Side-chain choices for a nanobody against a Bacillaceae amidase

The binder covers a loop-rich surface of an N-acetylmuramoyl-L-alanine amidase from Bacillaceae, an enzyme that cuts bacterial cell walls. It is a 123-residue nanobody that lays CDR3, parts of its other CDRs and some framework against this surface. All structures and binding changes here are computed, and none is confirmed by measurement.

Target sequence: MIPDAQASKVTYGKANTRKFIVVHETDNTRSGADADAHARLQYNGNSRSASWHYTVDDKEAVQSFKHAWRCWAAGNNTGNNEGIQIEVCFNSDGNYQKAMQNAAELVAKIMKDENIPIQNVVQHNHFSGKNCPRNMREGKISWSKFITMVKNASGNAQQQK

Starting nanobody: QVQLQESGGGLVQPGGSLRLSCAASGDFYKVDIVGWYRQAPGHQRELVAVKDSGGGAGYTESVKGRFTISRDNARKMVYLQMNSLKPEDTAVYYCNALIYGEGGSPFSGPVYWGQGTQVTVSS

Computed backbone of the complex, before any changes:
């Protein structure tokens, strides 16, 4: 987790309304381009203009910023100001289906913690018009399948005491 | 490829205004996010403003309401209008440009930087 003092200098204010969860894919196929690699990019003084809250791969989910910070990834004001930005890895040495399952579990947890309804879990495409998340839009694991995985994870979480 | 060159820096009194320009050459039409950063001596480079192709603009809290970023795709220009300048705004200001990678990823696409322009606000 990036400390608040650093977050205030590399994000766009602590004023995210947390109404949406916005799902992206890194689309970075290089071996080793996992969640830790992308999180370290942000931690080490990220020189890219974009920022995001979570990176998820087949092993873990790494949170870089608290949800209240506004990250710049969605492609329009509503998505940036109101969205929690999640990047799902697509590294060649990872298991994409497991990464999708881990992402679904993370989304379900955030939905519960922030009281976000399933209809506000959206693709990057929703705000930007870009073909993102590309593999869910074009590949074997469709967006509708991902949403089913999120709903299943939500049901399991609700049964826990 | 994109090349960026800043201009419009200079010396100004507190309360004054400057307009920074960033001239782009090459594939500027592909640029997804433009931004301005600044670095004072002995400090980390810090974010000032960003603007995406969807028209959204973001500002760090210390400049919000005083600075305005804009982009002119036809002229291949990025601007930073700086009003109500303060001594703490003194820095080298850098323009940058980010092109998303394939599939809309901000991670794998290139980032381009200008060489910077000095802004000095003296009391």
């Amino acid at each position: 987790m990036i400390p608040d003092a650093q977050a205030s200098k590399v994000t766009y204010g602590k004023a995210n309304t947390r109404k949406f969860i916005v799902v992206h894919e890194t689309d970075n196929t290089r071996s080793g381009a996992d969640a830790d690699a992308h999180a370290r990019l942000q931690y080490n003084g990220n020189s890219r203009s974009a920022s995001w809250h979570y990176t998820v791969d087949d092993k873990e989910a790494v949170q870089s910023f608290k949800h209240a910070w506004r990250c710049w990834a969605a492609g329009n004001n509503t998505g940036n100001n109101e969205g929690i930005q999640i990047e799902v890895c697509f590294n060649s040495d990872g298991n994409y289906q497991k990464a999708m399952q881990n992402a679904a579990e993370l989304v379900a947890k955030i939905m519960k913690d922030e009281n976000i309804p399933i209809q506000n879990v959206v693709q990057h495409n929703h705000f930007s018009g870009k073909n993102c998340p590309r593999n869910m839009r074009e590949g074997k694991i469709s967006w509708s399948k991902f949403i089913t995985m999120v709903k299943n994870a939500s049901g399991n979480a609700q049964q826990q005491k | 490829q994109v090349q960026l060159q800043e201009s419009g820096g200079g010396l100004v009194q507190p309360g004054g205004s400057l307009r920074l320009s960033c001239a782009a050459s090459g594939d500027f039409y592909k640029v997804d996010i433009v931004g301005w950063y600044r670095q004072a001596p002995g400090h980390q480079r810090e974010l000032v403003a960003v603007k995406d192709s969807g028209g959204g603009a973001g500002y760090t809290e210390s400049v919000k309401g005083r600075f305005t970023i804009s982009r002119d795709n036809a002229r291949k220009m990025v601007y930073l209008q700086m009003n109500s300048l303060k001594p703490e705004d003194t820095a080298v200001y850098y323009c940058n440009a980010l092109i998303y990678g394939e599939g809309g990823s901000p991670f794998s696409g290139p980032v381009y930087w200008g060489q910077g322009t000095q802004v000095t606000v003296s009391s």

Numbering runs sequentially along each chain and follows no antibody scheme. Each round edits the reference, the best design so far, and is compared with it. Edits come in pairs, so neither can be credited or blamed alone.

The first round's mutant, G58S/G109E, should bind the target less avidly than the starting design. CDR2's G58 only grazes target Y12 and W72, while G109 in CDR3 hydrogen-bonds through its backbone to target R48. The variant has no reliable pose, so its contacts cannot explain the result.

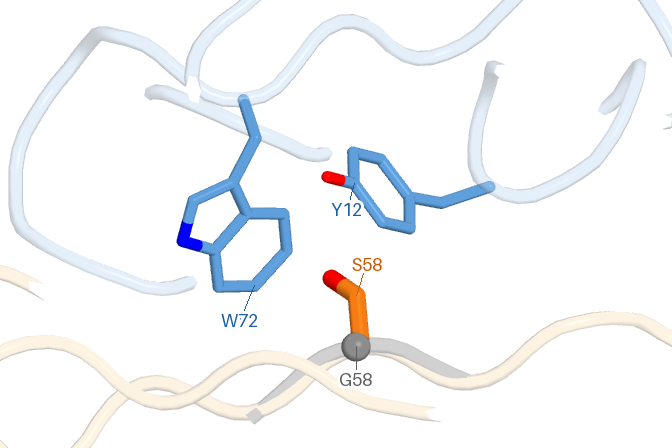
G58S near target Y12 and W72, overlaid on the starting pose, with the old side chain gray, the new one orange and target residues blue. The close-ups each come from a single predicted structure, whose polar contacts are dashed; a bond that most other predictions lack is treated as absent in the text.

The predicted effect of I33F/P106I on binding is strongly positive. In CDR1, I33 rests on target S49, whereas the F33 ring reaches W72, A73 and G75. In CDR3, I106 keeps proline's backbone hydrogen bond to target R48 and its packing on A50, and adds W52. Both larger hydrophobic side chains reach a tryptophan, which plausibly outweighs the polar contacts lost elsewhere. This design becomes the reference.

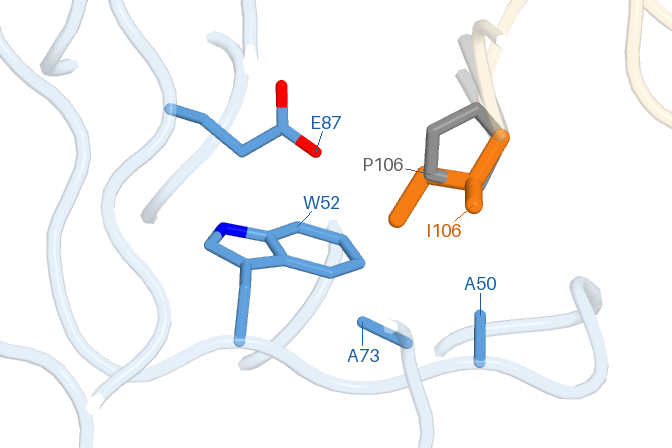
P106I among target A50, W52, A73 and E87.

D52M/F107Y is expected to lower affinity sharply. In CDR2, M52 packs more widely but gives up aspartate's hydrogen bond to the backbone of target N76. In CDR3, Y107 hydrogen-bonds to target N28 and still touches H38 and L41, yet leaves T26, W52 and E87. The added hydroxyl may draw the ring out of a pocket better suited to a nonpolar group.

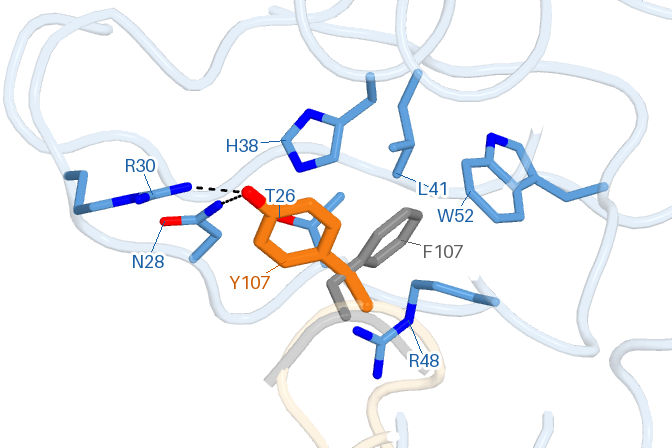
F107Y with target T26, N28, H38, L41 and W52.

G54Q/S108T strengthens predicted binding. G54 in CDR2 has no lasting contact, but glutamine is long enough to hydrogen-bond to the backbone of target G75. In CDR3, threonine, a methyl larger than serine, packs against target N28. Two nearly idle positions thus gain partners, although binder D52 loses its bond to target N76. Both edits are carried forward.

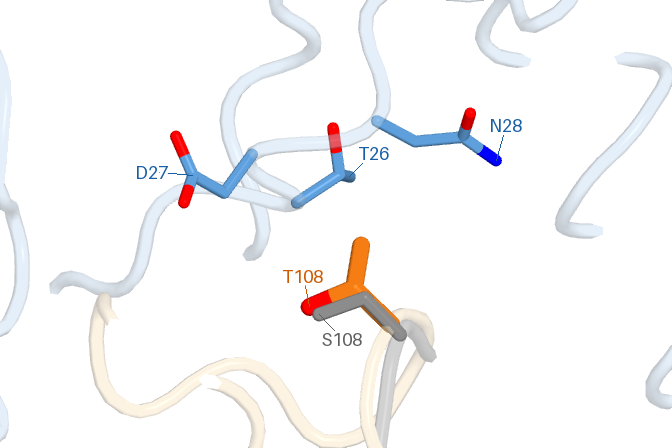
S108T beside target T26, D27 and N28.

Following Y100G/G103E, both in CDR3, modelled affinity decreases greatly, and no dependable pose emerges. In the reference, Y100 packs on target H124 and K130 and hydrogen-bonds to H124 and the backbone of A73 and G75. Glycine offers no side chain for this, and a glutamate at 103 could be repelled by target D27.

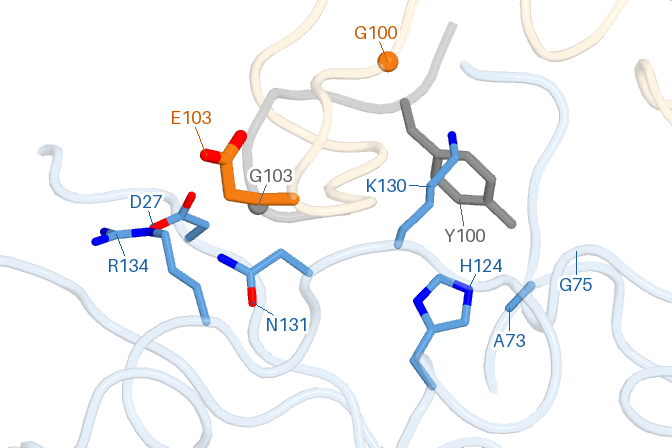
Y100G/G103E near target D27, A73, G75, H124 and K130.

The F33M/Q54Y mutant should bind far less avidly than the reference. M33 holds target W72 but lets go of A73 and G75, and Y54 merely leans on G75 where glutamine made a hydrogen bond. Binder Y100 also loses its bond to target H124. This stretch seems to favor a flat ring at 33 and a flexible polar group at 54.

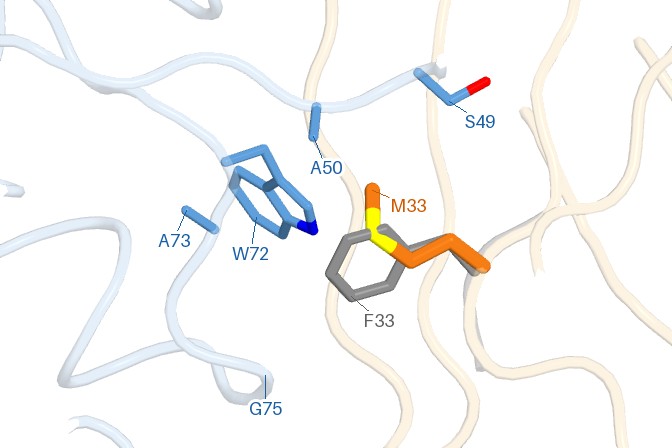
F33M against target W72, A73 and G75.

For Y100E/G104H, the computed effect is strongly negative. E100 forms a salt bridge with target K130 but sheds tyrosine's hydrogen bonds and its packing on H124. Binder D32 loses its own bridge to K130, so one ion pair just replaces another. In CDR3, H104 engages target K130 and N131 in place of glycine's backbone bond to H124. Abandoning H124 may be the main cost.

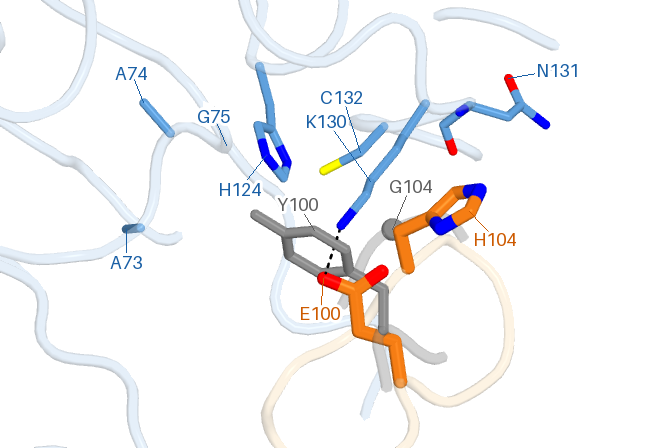
Y100E/G104H around target A73, G75, H124, K130 and N131.

L98M/G103S is expected to lower affinity. Both CDR3 positions barely reach the target in the reference. M98 now packs on target S49, while S103 hydrogen-bonds to D27 and touches R134. These gains do not explain the decline, though losing glycine's backbone freedom might.

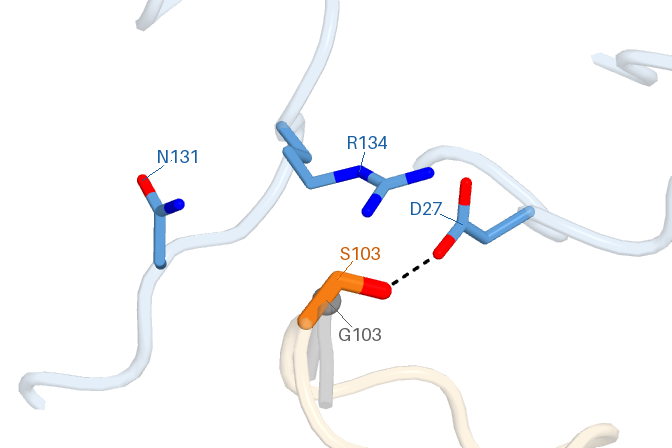
G103S near target D27, N131 and R134.

S105G/T108S weakens predicted binding considerably. Glycine at 105 in CDR3 lacks the hydroxyl that bonds to the backbone of target T26, and serine at 108 no longer packs on N28. Both edits probably loosen the hold on the same target loop, despite a new backbone bond from binder G103 to target D27.

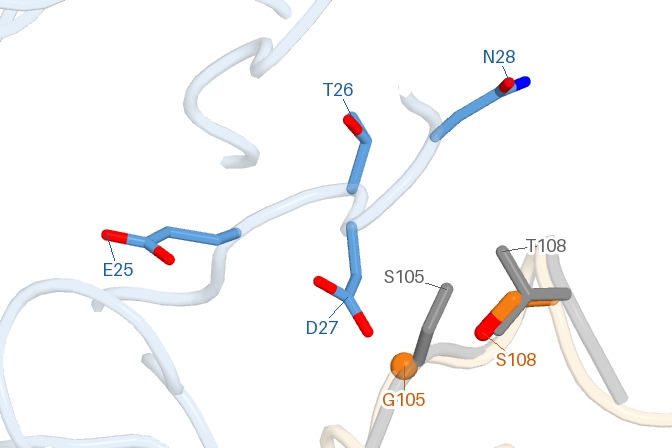
S105G/T108S along target E25, T26, D27 and N28.

With Y59N/I106N, affinity is predicted to decrease. Position 59 in CDR2 only brushes target Y12 either way. N106, however, makes no lasting contact, giving up isoleucine's packing on target A50 and W52 and the backbone bond to R48. A polar amide appears ill suited to that nonpolar patch.

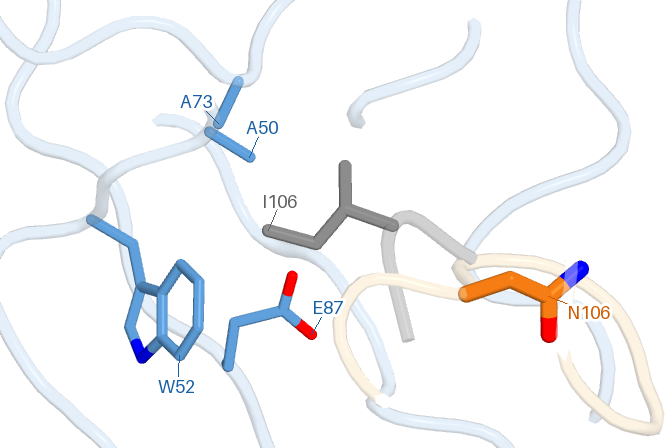
I106N among target A50, W52, A73 and E87.

The S105A/P110R mutant should bind much less avidly. Alanine cannot make serine's hydrogen bond to target T26, and R110 in CDR3 finds no steady partner. Binder G104 also loses target H124, and I106 loses W52, suggesting that the serine, the rigid proline or both help shape the loop.

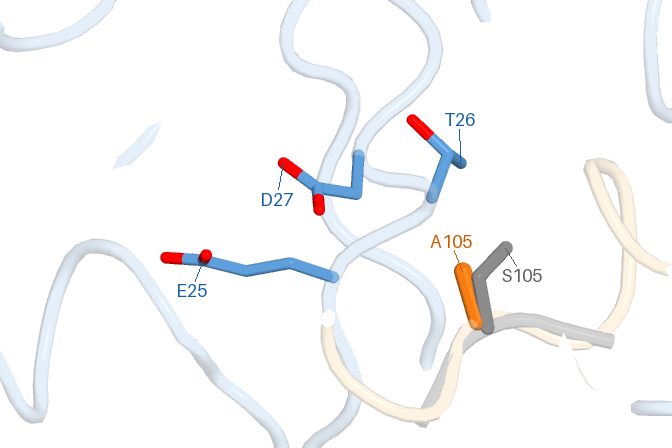
S105A beside target E25, T26 and D27.

The modelled effect of G58T/Y100F is negative. T58 gains packing on target Y12 and a hydrogen bond to N77. F100 still lies on target H124 and K130 but loses tyrosine's hydrogen bonds, and binder Q54 loses its bond to target G75. The decline is milder than in the rounds with glycine or glutamate at 100, consistent with both ring and hydroxyl contributing.

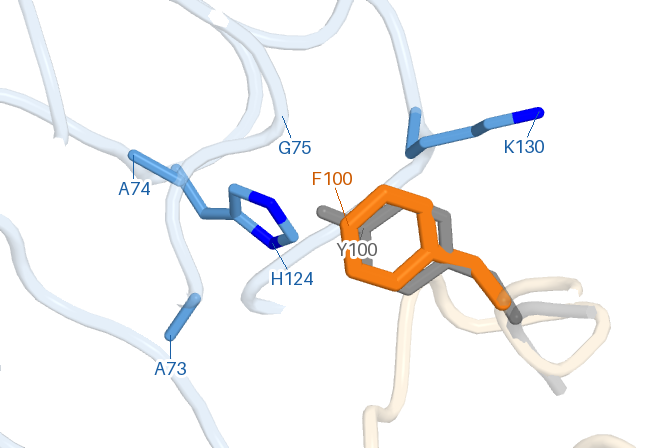
Y100F with target A73, G75, H124 and K130.

Y59I/F107L is expected to raise affinity. I59, like tyrosine, hardly meets target Y12. L107 retains packing on target T26, H38, W52 and E87, dropping only L41, and neighboring binder I106 gains target A73. Leucine may fit this pocket more comfortably, though the contacts do not clearly explain the gain. Binder Y100 even loses its bonds to target A73 and H124, so those seem dispensable. This is the new reference.

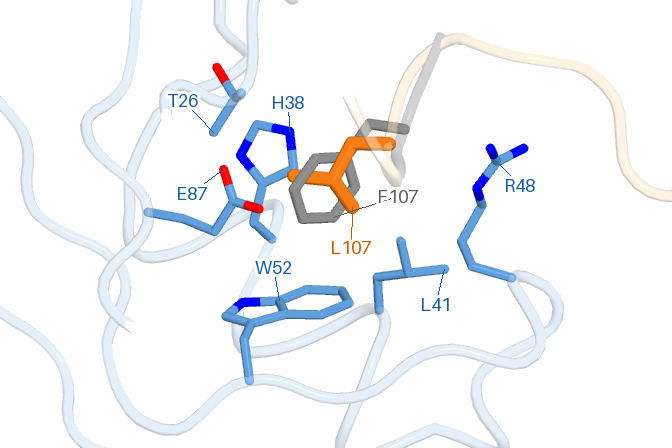
F107L among target T26, H38, L41, W52 and E87.

G103F/I106D greatly weakens computed binding, and the pose shifts. F103 finds nothing steady to rest on. D106 leaves target A50, W52 and A73, hydrogen-bonds to H24 and pairs with K130, but sits close to the like charge of E87. Repulsion and lost hydrophobic packing probably outweigh these polar gains.

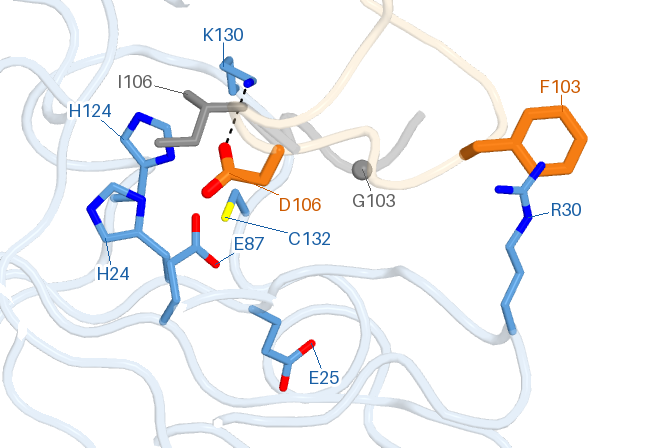
G103F/I106D near target H24, E25, E87, K130 and C132.

After G103L/V111E, predicted affinity decreases steeply. L103 packs on target D27 and R134, but adjacent binder E102 loses its salt bridge to R134. In CDR3, E111 stays against target R48 and adds hydrogen bonding to S49. Bulk at 103 may disturb the loop, and a carboxylate at 111 may cost more to strip of water than it recovers.

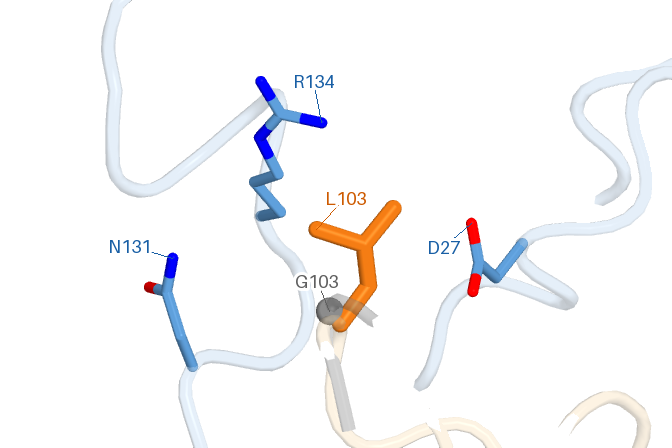
G103L near target D27, N131 and R134.

The E102Y/V111T mutant should bind less avidly. Y102 in CDR3 still packs on target R134 but cannot form a salt bridge, while T111 rests on target R48 as valine does. The missing ion pair is the most visible explanation, though added polarity at 111 may contribute.

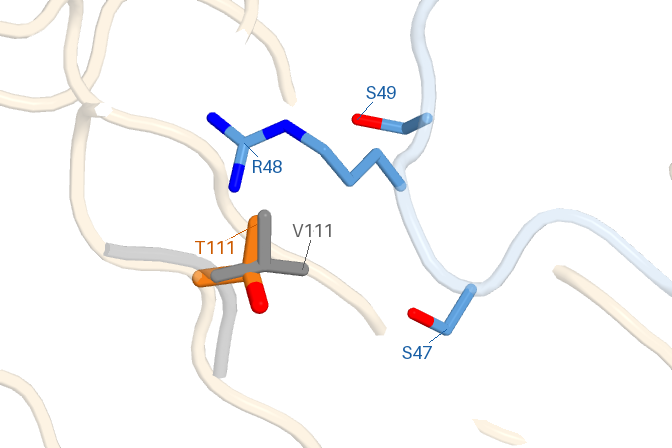
V111T beside target S47, R48 and S49.

The predicted effect of I59E/V111D is strongly negative. E59 remains at the fringe of target Y12, and binder A57 loses its backbone bond to target N77. D111 trades packing on target R48 for a salt bridge. Together with the glutamate and threonine variants, this suggests that position 111 does better covering the arginine's hydrocarbon stem than courting its charge.

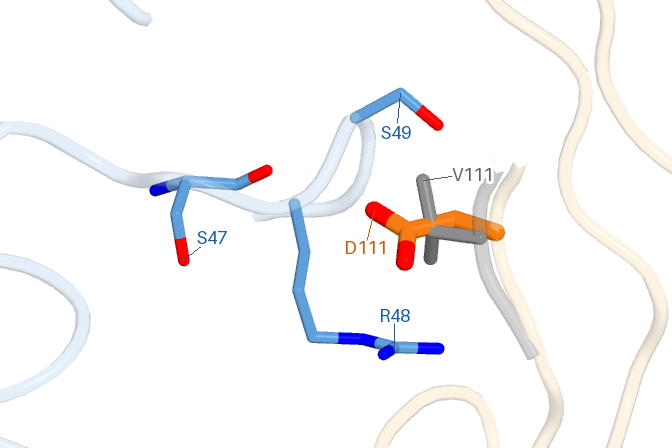
V111D beside target S47, R48 and S49.

The best design overall carries I33F/G54Q/Y59I/P106I/F107L/S108T. It is predicted to bind far better than the start, with a confidently modelled interface.

Final nanobody: QVQLQESGGGLVQPGGSLRLSCAASGDFYKVDFVGWYRQAPGHQRELVAVKDSQGGAGITESVKGRFTISRDNARKMVYLQMNSLKPEDTAVYYCNALIYGEGGSILTGPVYWGQGTQVTVSS

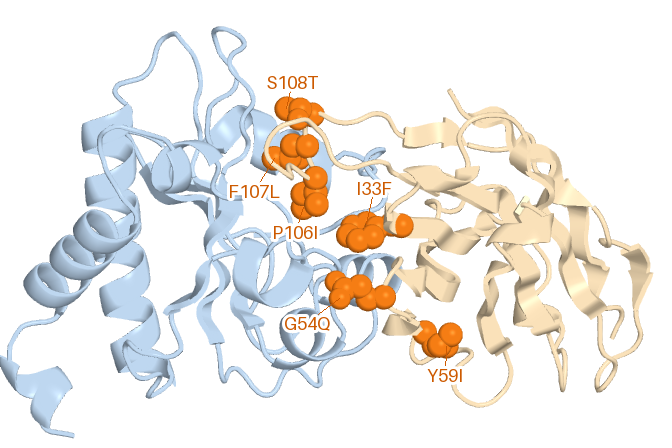
The final complex, with the target pale blue, the binder pale orange and side chains that differ from the start as orange spheres.

Against this target, the predictions favor a hydrophobic core ringed by well-placed polar groups. Binder positions 106 and 107 want aliphatic side chains, isoleucine over target A50, W52 and A73 and leucine among T26, H38, W52 and E87. Position 33 wants an aromatic ring on target W72 and G75, position 100 a tyrosine on H124 and K130, and position 111 a small nonpolar group on R48.

Around that core, the models favor binder Q54 and S105 bonding to the target backbone at G75 and T26, T108 against target N28, and the acids D32 and E102 paired with target K130 and R134. Glycine is best kept at 103, 104 and 109, since every variant replacing one is predicted to bind worse, albeit always alongside a second edit. The predictions argue against polar or acidic side chains at 106 and 111, tyrosine at 107, and trading established packing for a new salt bridge.